Sequence Changes in a Nanobody Directed at a Muconolactone Isomerase Domain Protein

The target is a muconolactone isomerase domain-containing protein from Geotalea uraniireducens, and the sequence used may be one domain of it. Enzymes of this name act in the bacterial breakdown of aromatic compounds. The binder is a nanobody, a single antibody domain that meets its target mainly through three loops, CDR1 to CDR3. Both chains are numbered sequentially from their first residue.

Target sequence: MKAPGGEMLFLIIEKAIGQIPKEALEASGRCADYFAALKEKGKLKGNYHFAGIAGGAYILDVESNDELGETIIKSPFYKYTSRDIFPLMDERRLIEAEKIAAMN

Starting nanobody sequence: QVQLVESGGGLVQPGGSLRLSCVDSRSLSNVVAMNWYRQAPGKERELVAALLLMNITVYADSVKGRFTISRDNAKNTVYLQMRDLKPEDTAVYYCNLKRSSKETRSPWGQGTQVTVSS

The predicted pose of the binder on its target:
Amino acid sequence: MKAPGGEMLFLIIEKAIGQIPKEALEASGRCADYFAALKEKGKLKGNYHFAGIAGGAYILDVESNDELGETIIKSPFYKYTSRDIFPLMDERRLIEAEKIAAMN
Amino acid sequence: QVQLVESGGGLVQPGGSLRLSCVDSRSLSNVVAMNWYRQAPGKERELVAALLLMNITVYADSVKGRFTISRDNAKNTVYLQMRDLKPEDTAVYYCNLKRSSKETRSPWGQGTQVTVSS
């Protein structure tokens, strides 16, 4: 069960891998719809393409690791991409934690 | 009143190069696939290259390594750079853009003729 009042943020950096088959053409439209739906549900907080090279970065706001995994895997572009995943921390929470550590 | 304008075709010798251009009056920002097709006389129109979301590219096997698709968003232009051209590349080349997963295709333009002959 997720802790009350918290959301989990992740930065996902995706890159195209290998040769891309022509059926990816159909997936491109489905991928656009998928990310639009995520944005409408408040699950997608940012979505950017790399300038000049294939790939992009996006930020997911999810409730659990299971939701993170399912959201990434269900992307129509999942099988055409590799990715790095970085958990993110809010700056204010970082500052608060540093204050507590200094009192120790 | 939506019009795609293809240009850059011409007559070249085998081994030559051409760069095709596809200009749309509308912004490319909402395009989910940018496609080049070609059609030789008596043959079906076939996909040559596509530029998808995340700059993922797709190429027909017959043109892999010789053709490169790209875009210039500031000019609302999609390019097809063709190198090492062969007689079998002779065709009318058409550009087509897809702006949603449910989109019917944009009307085909007149295309641009590429002829590879000595």
């Amino acid at each position: 069960m997720k802790a009350p009042g918290g959301e989990m943020l992740f930065l996902i950096i995706e890159k195209a891998i290998g040769q891309i088959p022509k059926e990816a053409l159909e997936a491109s439209g489905r991928c656009a719809d998928y990310f639009a739906a995520l944005k409408e549900k408040g699950k997608l907080k940012g979505n950017y393409h790399f300038a000049g090279i294939a790939g992009g970065a996006y930020i997911l706001d999810v409730e659990s690791n299971d939701e993170l995994g399912e959201t990434i895997i269900k992307s129509p572009f999942y099988k055409y991409t590799s990715r790095d995943i970085f958990p993110l921390m809010d700056e204010r929470r970082l500052i608060e934690a540093e204050k507590i550590a200094a009192m120790n | 009143q939506v019009q795609l304008v293809e240009s850059g075709g011409g007559l070249v010798q085998p081994g030559g190069s051409l760069r095709l251009s596809c200009v749309d009056s509308r912004s490319l920002s909402n395009v989910v696939a940018m496609n080049w097709y070609r059609q030789a006389p008596g043959k079906e129109r076939e996909l040559v290259a596509a530029l998808l979301l995340m700059n993922i590219t797709v190429y027909a096997d017959s043109v892999k390594g010789r053709f490169t698709i790209s875009r210039d968003n500031a000019k609302n232009t999609v390019y097809l750079q063709m190198r090492d051209l062969k007689p079998e590349d002779t065709a009318v080349y058409y550009c087509n853009l897809k702006r949603s997963s449910k989109e019917t295709r944009s009307p085909w333009g007149q295309g641009t003729q590429v002829t590879v002959s000595s």

The site combines a helical stretch of the target, from Lys22 to Phe35, with strand residues such as Glu14, Ala16 and His49 and loop residues such as Ile20, Gly55 and Phe77. Much of it is small or hydrophobic, but Glu14 and Asp33 bring negative charge, and Lys15, Lys22 and Arg30 positive charge. In the starting design, CDR2 makes most of the contacts. Each effect reported below rests on an interface score from a structure prediction model, and the structures too are computed, not measured. The starting design is the first reference; a design replaces it only when it is predicted to bind better.

The first design combines L28S and V58I. Binder Leu28, in CDR1, has no steady contact with the target, while Val58, in CDR2, lies against target Ile20 and Lys22. As long as both changes are included, the binder is predicted to track the reference closely, so the reference stays. Ile58 adds contacts with Ala24 and Leu25, and the unchanged Leu53 reaches His49. The extra hydrophobic contact apparently brings little net gain.

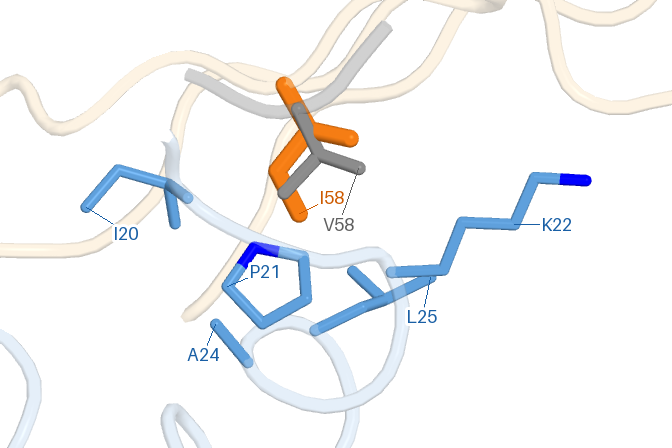
Close-up of V58I, with the old side chain in gray, the new one in orange and target residues Ile20, Pro21, Lys22, Ala24 and Leu25 in blue. Throughout, dashed lines are the polar contacts of just the one model drawn; the text goes by what most predictions agree on, which may be fewer bonds.

The next design pairs V32I in CDR1 with N55L in CDR2. Val32 hydrogen-bonds through its backbone to target Ser28 and rests on Gly29; Asn55 sits against Ala54. Judged against the reference, this variant's predicted hold on the target is far looser, and the reference is kept. The model gives no reliable placement for the new side chains, so the contacts neither explain the loss nor divide it between the changes.

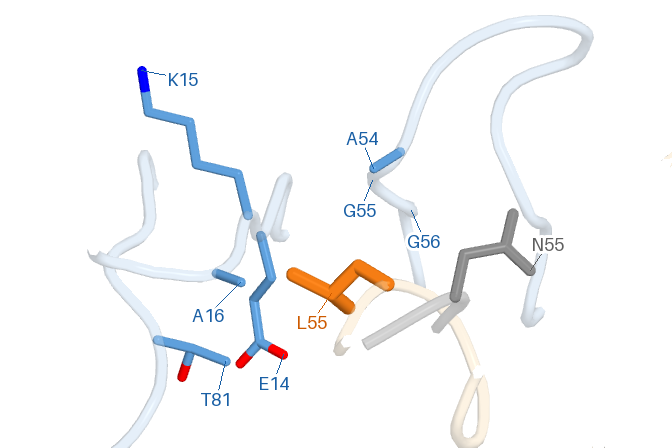
Close-up of N55L with target residues Glu14, Lys15, Ala16, Ala54, Gly55, Gly56 and Thr81.

V58L is then combined with S101Y. Val58 covers target Ile20 and Lys22, while Ser101, in CDR3, touches Gly29 and hydrogen-bonds to Asp33. According to the prediction, the pair makes the binder much worse at holding the target, and the reference does not change. Without a dependable pose, one can only suspect that the larger Tyr101 is hard to fit where a small serine sat; V58L may be equally to blame.

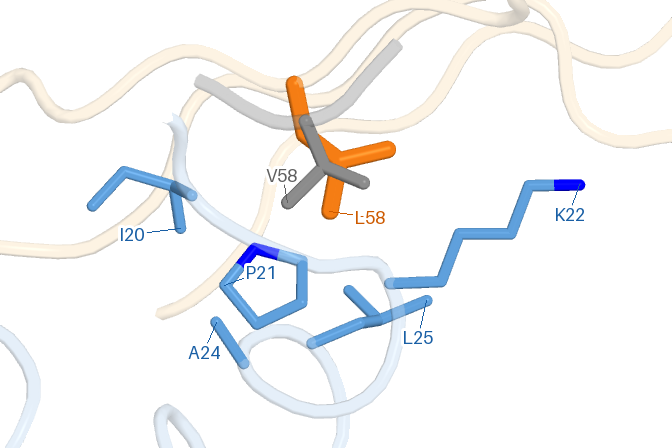
Close-up of V58L with target residues Ile20, Pro21, Lys22, Ala24 and Leu25.

Another design carries A33P, M54R and S106G. Ala33 and Ser106 have no steady target contact. Met54, in CDR2, lies against target Glu14, Gly55 and Phe77, and its backbone pairs with that of Gly55. Predicted affinity after these changes stands below that of the reference, which is retained. The new contacts are not resolved with confidence, and nothing shows which of the three changes is responsible.

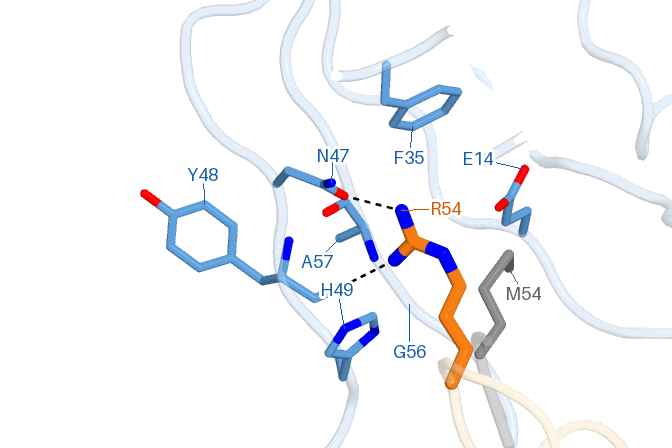
Close-up of M54R with target residues Glu14, Phe35, Asn47, Tyr48, His49, Gly56 and Ala57.

N55D and S101I come together next. Asn55 touches target Ala54, and Ser101 contacts Gly29 and hydrogen-bonds to Asp33. By the model's reckoning, the variant is a far weaker binder than the reference, which remains in place. No trustworthy pose is available. Isoleucine's side chain cannot form the hydrogen bond that serine offers Asp33, which may contribute, but the share due to N55D is unknown.

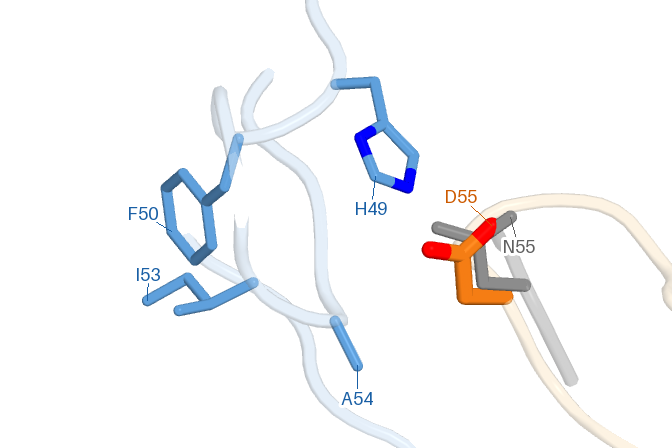
Close-up of N55D with target residues His49, Phe50, Ile53 and Ala54.

The following design joins V32Y, I56W and V58I. Val32 has its backbone hydrogen bond to target Ser28 and its contact with Gly29; Ile56, in CDR2, sits among Ala16, Ile20 and Phe77; Val58 covers Ile20 and Lys22. With all three changes included, the binder is expected to perform about as well as the reference, which is not replaced. Trp56 spreads over Glu14, Lys15, Ala16, Ile20, Gly55, Phe77 and Thr81, and Tyr32 touches Ser28, Gly29 and Ala32. However, Leu52 loses Ala24 and Leu25, and the backbone hydrogen bonds from residues 32 and 53 to Ser28 disappear. These losses may offset the added aromatic contact.

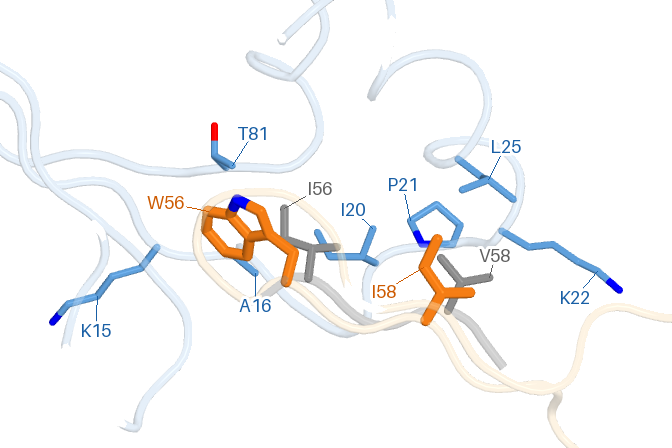
Close-up of I56W and V58I with target residues Lys15, Ala16, Ile20, Pro21, Lys22, Leu25 and Thr81.

N35F, T57P and S101Y form the next set. Asn35 only grazes target Leu25 and Thr57 only grazes Ile20, whereas Ser101 contacts Gly29 and hydrogen-bonds to Asp33. The variant's modelled grip on the target is much looser than the reference's, and the reference stands. Its pose is too uncertain to interpret, and the three changes cannot be separated.

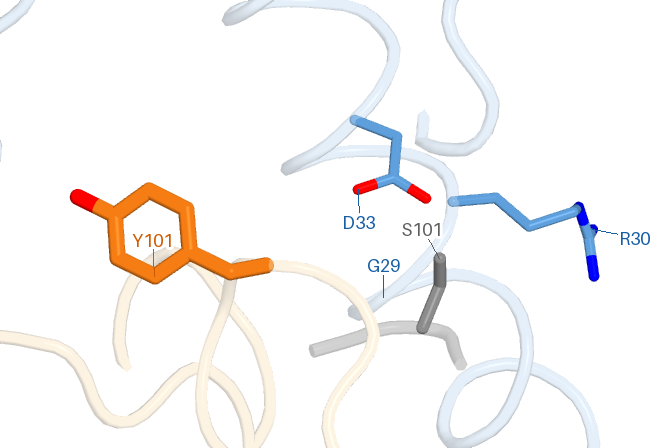
Close-up of S101Y, laid onto the earlier design's pose, with target residues Gly29, Arg30 and Asp33.

A further design contains L53E, V58A and S101A. Leu53, in CDR2, hydrogen-bonds through its backbone to target Ser28 and lies against Cys31, Ala32 and Phe77. Val58 covers Ile20 and Lys22, and Ser101 holds Asp33. The prediction is that these changes make the binder worse at holding the target, so the reference is unchanged. The new contacts are unresolved, but a charged glutamate is a plausible misfit beside such hydrophobic neighbors.

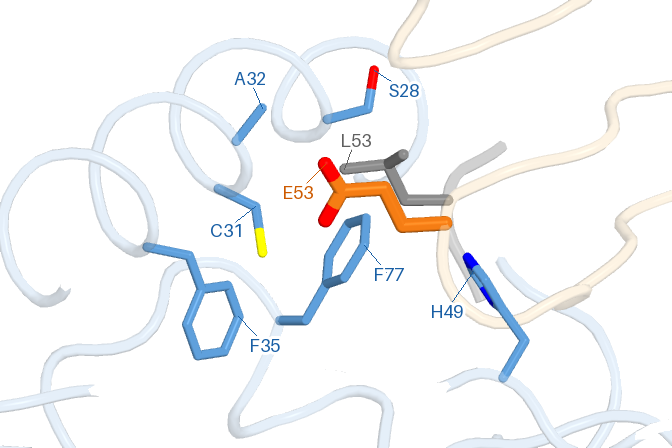
Close-up of L53E with target residues Ser28, Cys31, Ala32, Phe35, His49 and Phe77.

I56Y is tried alone. Ile56 lies against target Ala16, Ile20 and Phe77. Predicted affinity after I56Y stands above that of the reference, and this design becomes the new reference. Tyr56 keeps those contacts, adds Glu14, Lys15, Gly55 and Thr81, and hydrogen-bonds to Glu14. The likely benefit is a broad aromatic ring that also carries a polar group.

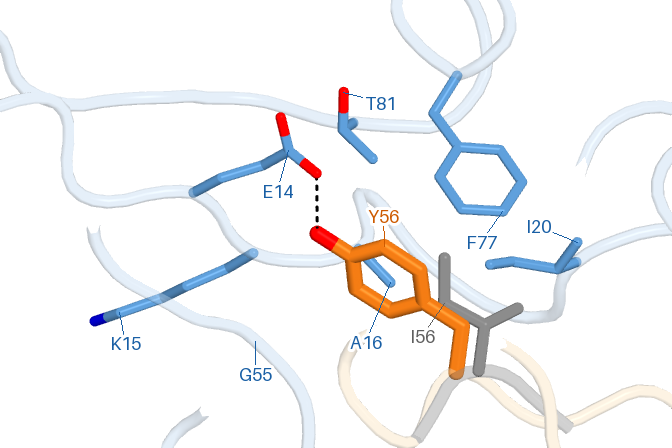
Close-up of I56Y with target residues Glu14, Lys15, Ala16, Ile20, Gly55, Phe77 and Thr81.

On this background, M34L, M54R and N55G are introduced together. Met34 has no steady target contact. Met54 now lies against target Glu14, His49, Gly55, Gly56 and Tyr58, with its backbone paired to Gly55, and Asn55 touches Ala54. By the model's reckoning, the variant is a stronger binder than the reference and takes its place. Arg54 forms a salt bridge with Glu14 and hydrogen bonds to Asn47 and the backbone of Tyr48. The backbones of binder residues 54 and 55 both hydrogen-bond to His49. Opposite charges probably help at position 54, though the gain belongs to the set.

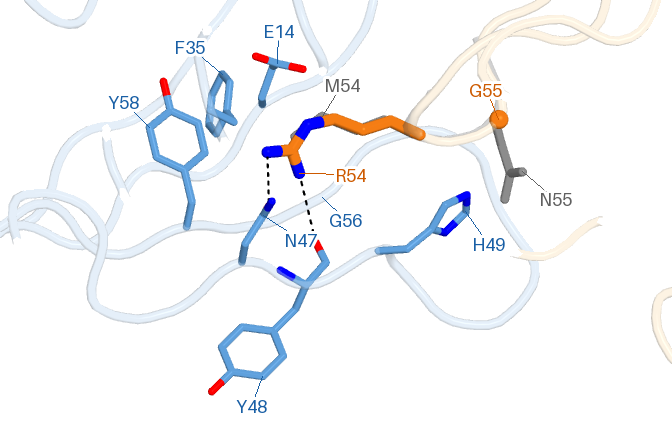
Close-up of M54R and N55G with target residues Glu14, Phe35, Asn47, Tyr48, His49, Gly56 and Tyr58.

V32I is now examined by itself. Val32 still offers its backbone hydrogen bond to target Ser28 and its contact with Gly29. As long as V32I is included, the binder is predicted to underperform the reference, which is kept. Ile32 retains the hydrogen bond but loses Gly29, and Arg54 gives up its bond to the backbone of Tyr48 while touching Tyr58. The lost contacts are a plausible cause.

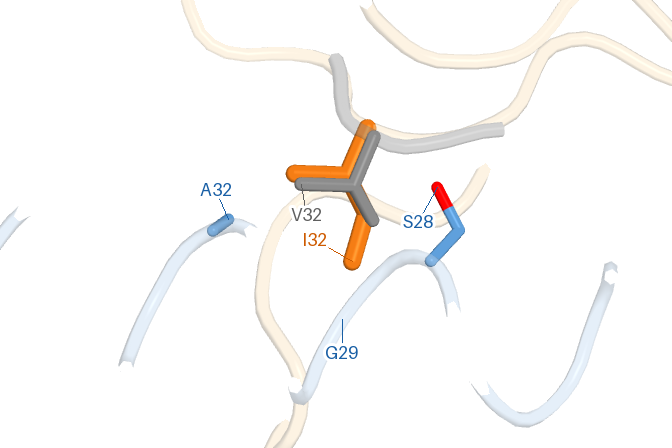
Close-up of V32I with target residues Ser28, Gly29 and Ala32.

L53F is paired with R105N. Leu53 hydrogen-bonds through its backbone to target Ser28 and lies against Cys31 and Ala32; Arg105, in CDR3, has no steady contact. Judged against the reference, this variant's predicted hold on the target is firmer, and it becomes the reference. Phe53 keeps the earlier contacts and adds Ser28 and Phe35. Arg54 loses its bond to the Tyr48 backbone but gains contact with Phe35, His49 and Gly56. The larger aromatic side chain probably helps, although R105N is not tested separately.

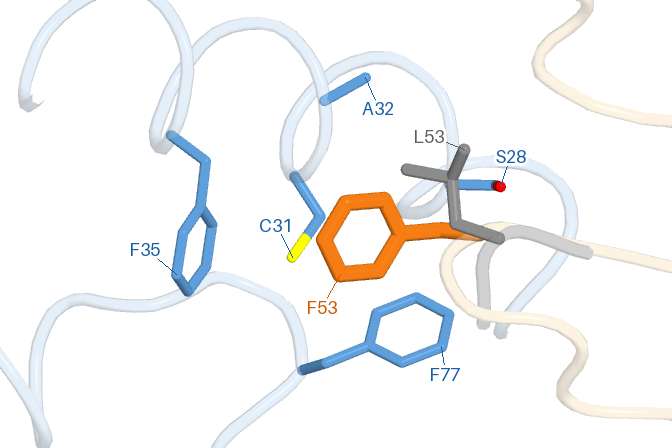
Close-up of L53F with target residues Ser28, Cys31, Ala32, Phe35 and Phe77.

V58A and S101A are combined next. Val58 now covers target Ile20, Pro21, Lys22 and Leu25, and Ser101 touches Gly29 and hydrogen-bonds to Asp33. According to the prediction, the two changes make the binder much worse at holding the target, and the reference stays. Ala58 only skims Ile20, Pro21 and Lys22, while Ala101 touches Gly29 and Arg30 without the bond to Asp33. Lost hydrophobic contact and a lost polar interaction may both matter; their shares are unknown.

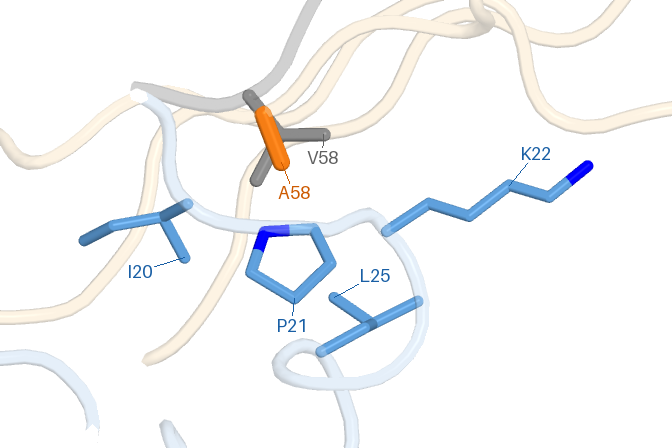
Close-up of V58A with target residues Ile20, Pro21, Lys22 and Leu25.

The next design has L52Y, R54N and Y56A, all in CDR2. Leu52 lies against target Ala24, Leu25, Ser28 and Phe77; Arg54 has its salt bridge with Glu14 and hydrogen bond to Asn47; Tyr56 hydrogen-bonds to Glu14 and covers its surroundings. Predicted affinity falls far below that of the reference, which is retained. No confident new contacts are available. Asparagine cannot supply arginine's charge and alanine cannot supply tyrosine's ring, a likely part of the loss, but L52Y may also contribute.

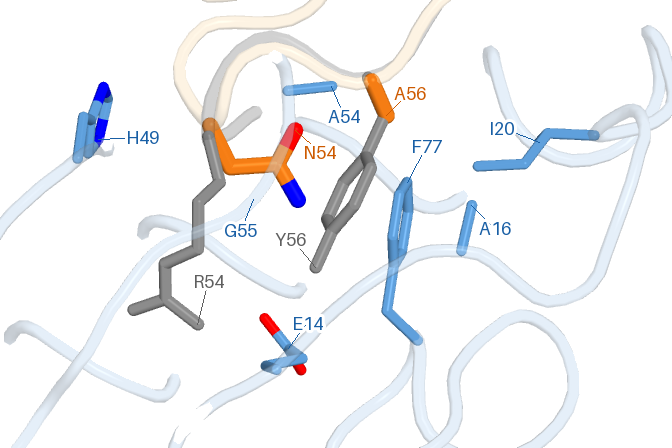
Close-up of R54N and Y56A, laid onto the earlier design's pose, with target residues Glu14, Ala16, Ile20, His49, Ala54, Gly55 and Phe77.

F53L and Y56I are then made together. Phe53 touches target Ser28, Cys31, Ala32 and Phe35, and Tyr56 hydrogen-bonds to Glu14 within a wide set of contacts. The model reckons this variant a weaker binder than the reference, which does not change. Leu53 keeps its backbone bond to Ser28 but loses Phe35, and Ile56 retains only Ile20, Phe77 and Thr81. Losing aromatic surface and the bond to Glu14 plausibly outweighs a new hydrogen bond from binder Asp61 to Gln19.

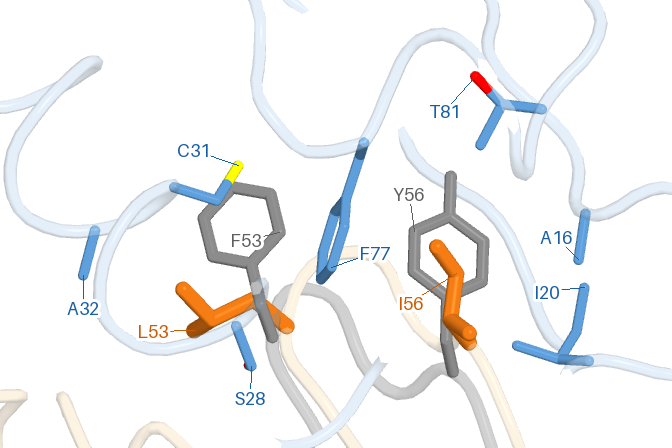
Close-up of Y56I and F53L with target residues Ala16, Ile20, Ser28, Cys31, Ala32, Phe77 and Thr81.

Y56L is made alone. Tyr56 hydrogen-bonds to target Glu14 and also touches Lys15, Ala16, Ile20, Ala54, Gly55, Phe77 and Thr81. With Y56L in place, the binder is expected to fall short of the reference, which is kept. Leu56 reaches only Phe77 and Thr81, and Arg54 loses contact with His49 and Gly55. Leucine has neither the ring nor the polar group of tyrosine, which probably accounts for the loss.

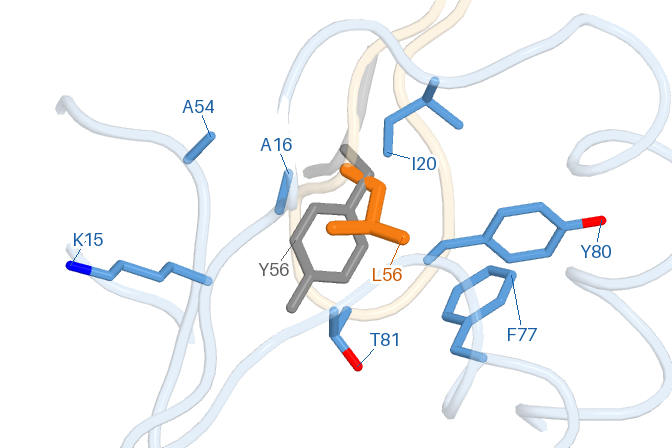
Close-up of Y56L with target residues Lys15, Ala16, Ile20, Ala54, Phe77, Tyr80 and Thr81.

The best design overall is therefore the one that carries I56Y, M34L, M54R, N55G, L53F and R105N. It is predicted to bind far better than the starting design, with moderate confidence in its modelled interface.

Final nanobody sequence: QVQLVESGGGLVQPGGSLRLSCVDSRSLSNVVALNWYRQAPGKERELVAALLFRGYTVYADSVKGRFTISRDNAKNTVYLQMRDLKPEDTAVYYCNLKRSSKETNSPWGQGTQVTVSS

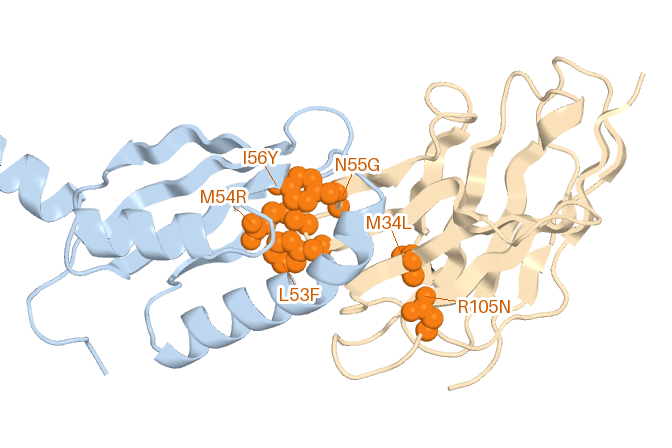
The whole final complex, with the target in pale blue, the binder in pale orange and the side chains that differ from the start as orange spheres.

Taken together, the predictions favor a binder that meets this target mainly through CDR2. Position 56 is the clearest case: tyrosine, which joins aromatic contact to a hydrogen bond with target Glu14, is preferred to isoleucine and leucine in single-change comparisons. Position 54 appears to suit a positively charged arginine near Glu14, but M54R occurs in one weaker and one stronger combination, so its own effect remains open. Position 53 probably favors a large aromatic side chain against Cys31, Ala32 and Phe35, and a negative charge there looks risky. At position 58, valine serves well and isoleucine is tolerated in combination, whereas leucine and alanine appear only in weaker designs. Leu52 fills a hydrophobic patch around Leu25 and Phe77 and is best left alone until its replacement is tested singly. Outside CDR2, Val32 is preferred to isoleucine, and a small polar serine at position 101 is the safest choice beside Gly29 and Asp33, since tyrosine, isoleucine and alanine there all occur in weaker designs, though never alone. The predictions thus advise against trimming the contacts at 56 and 58, or giving up polar partners for Glu14 and Asp33 without a replacement.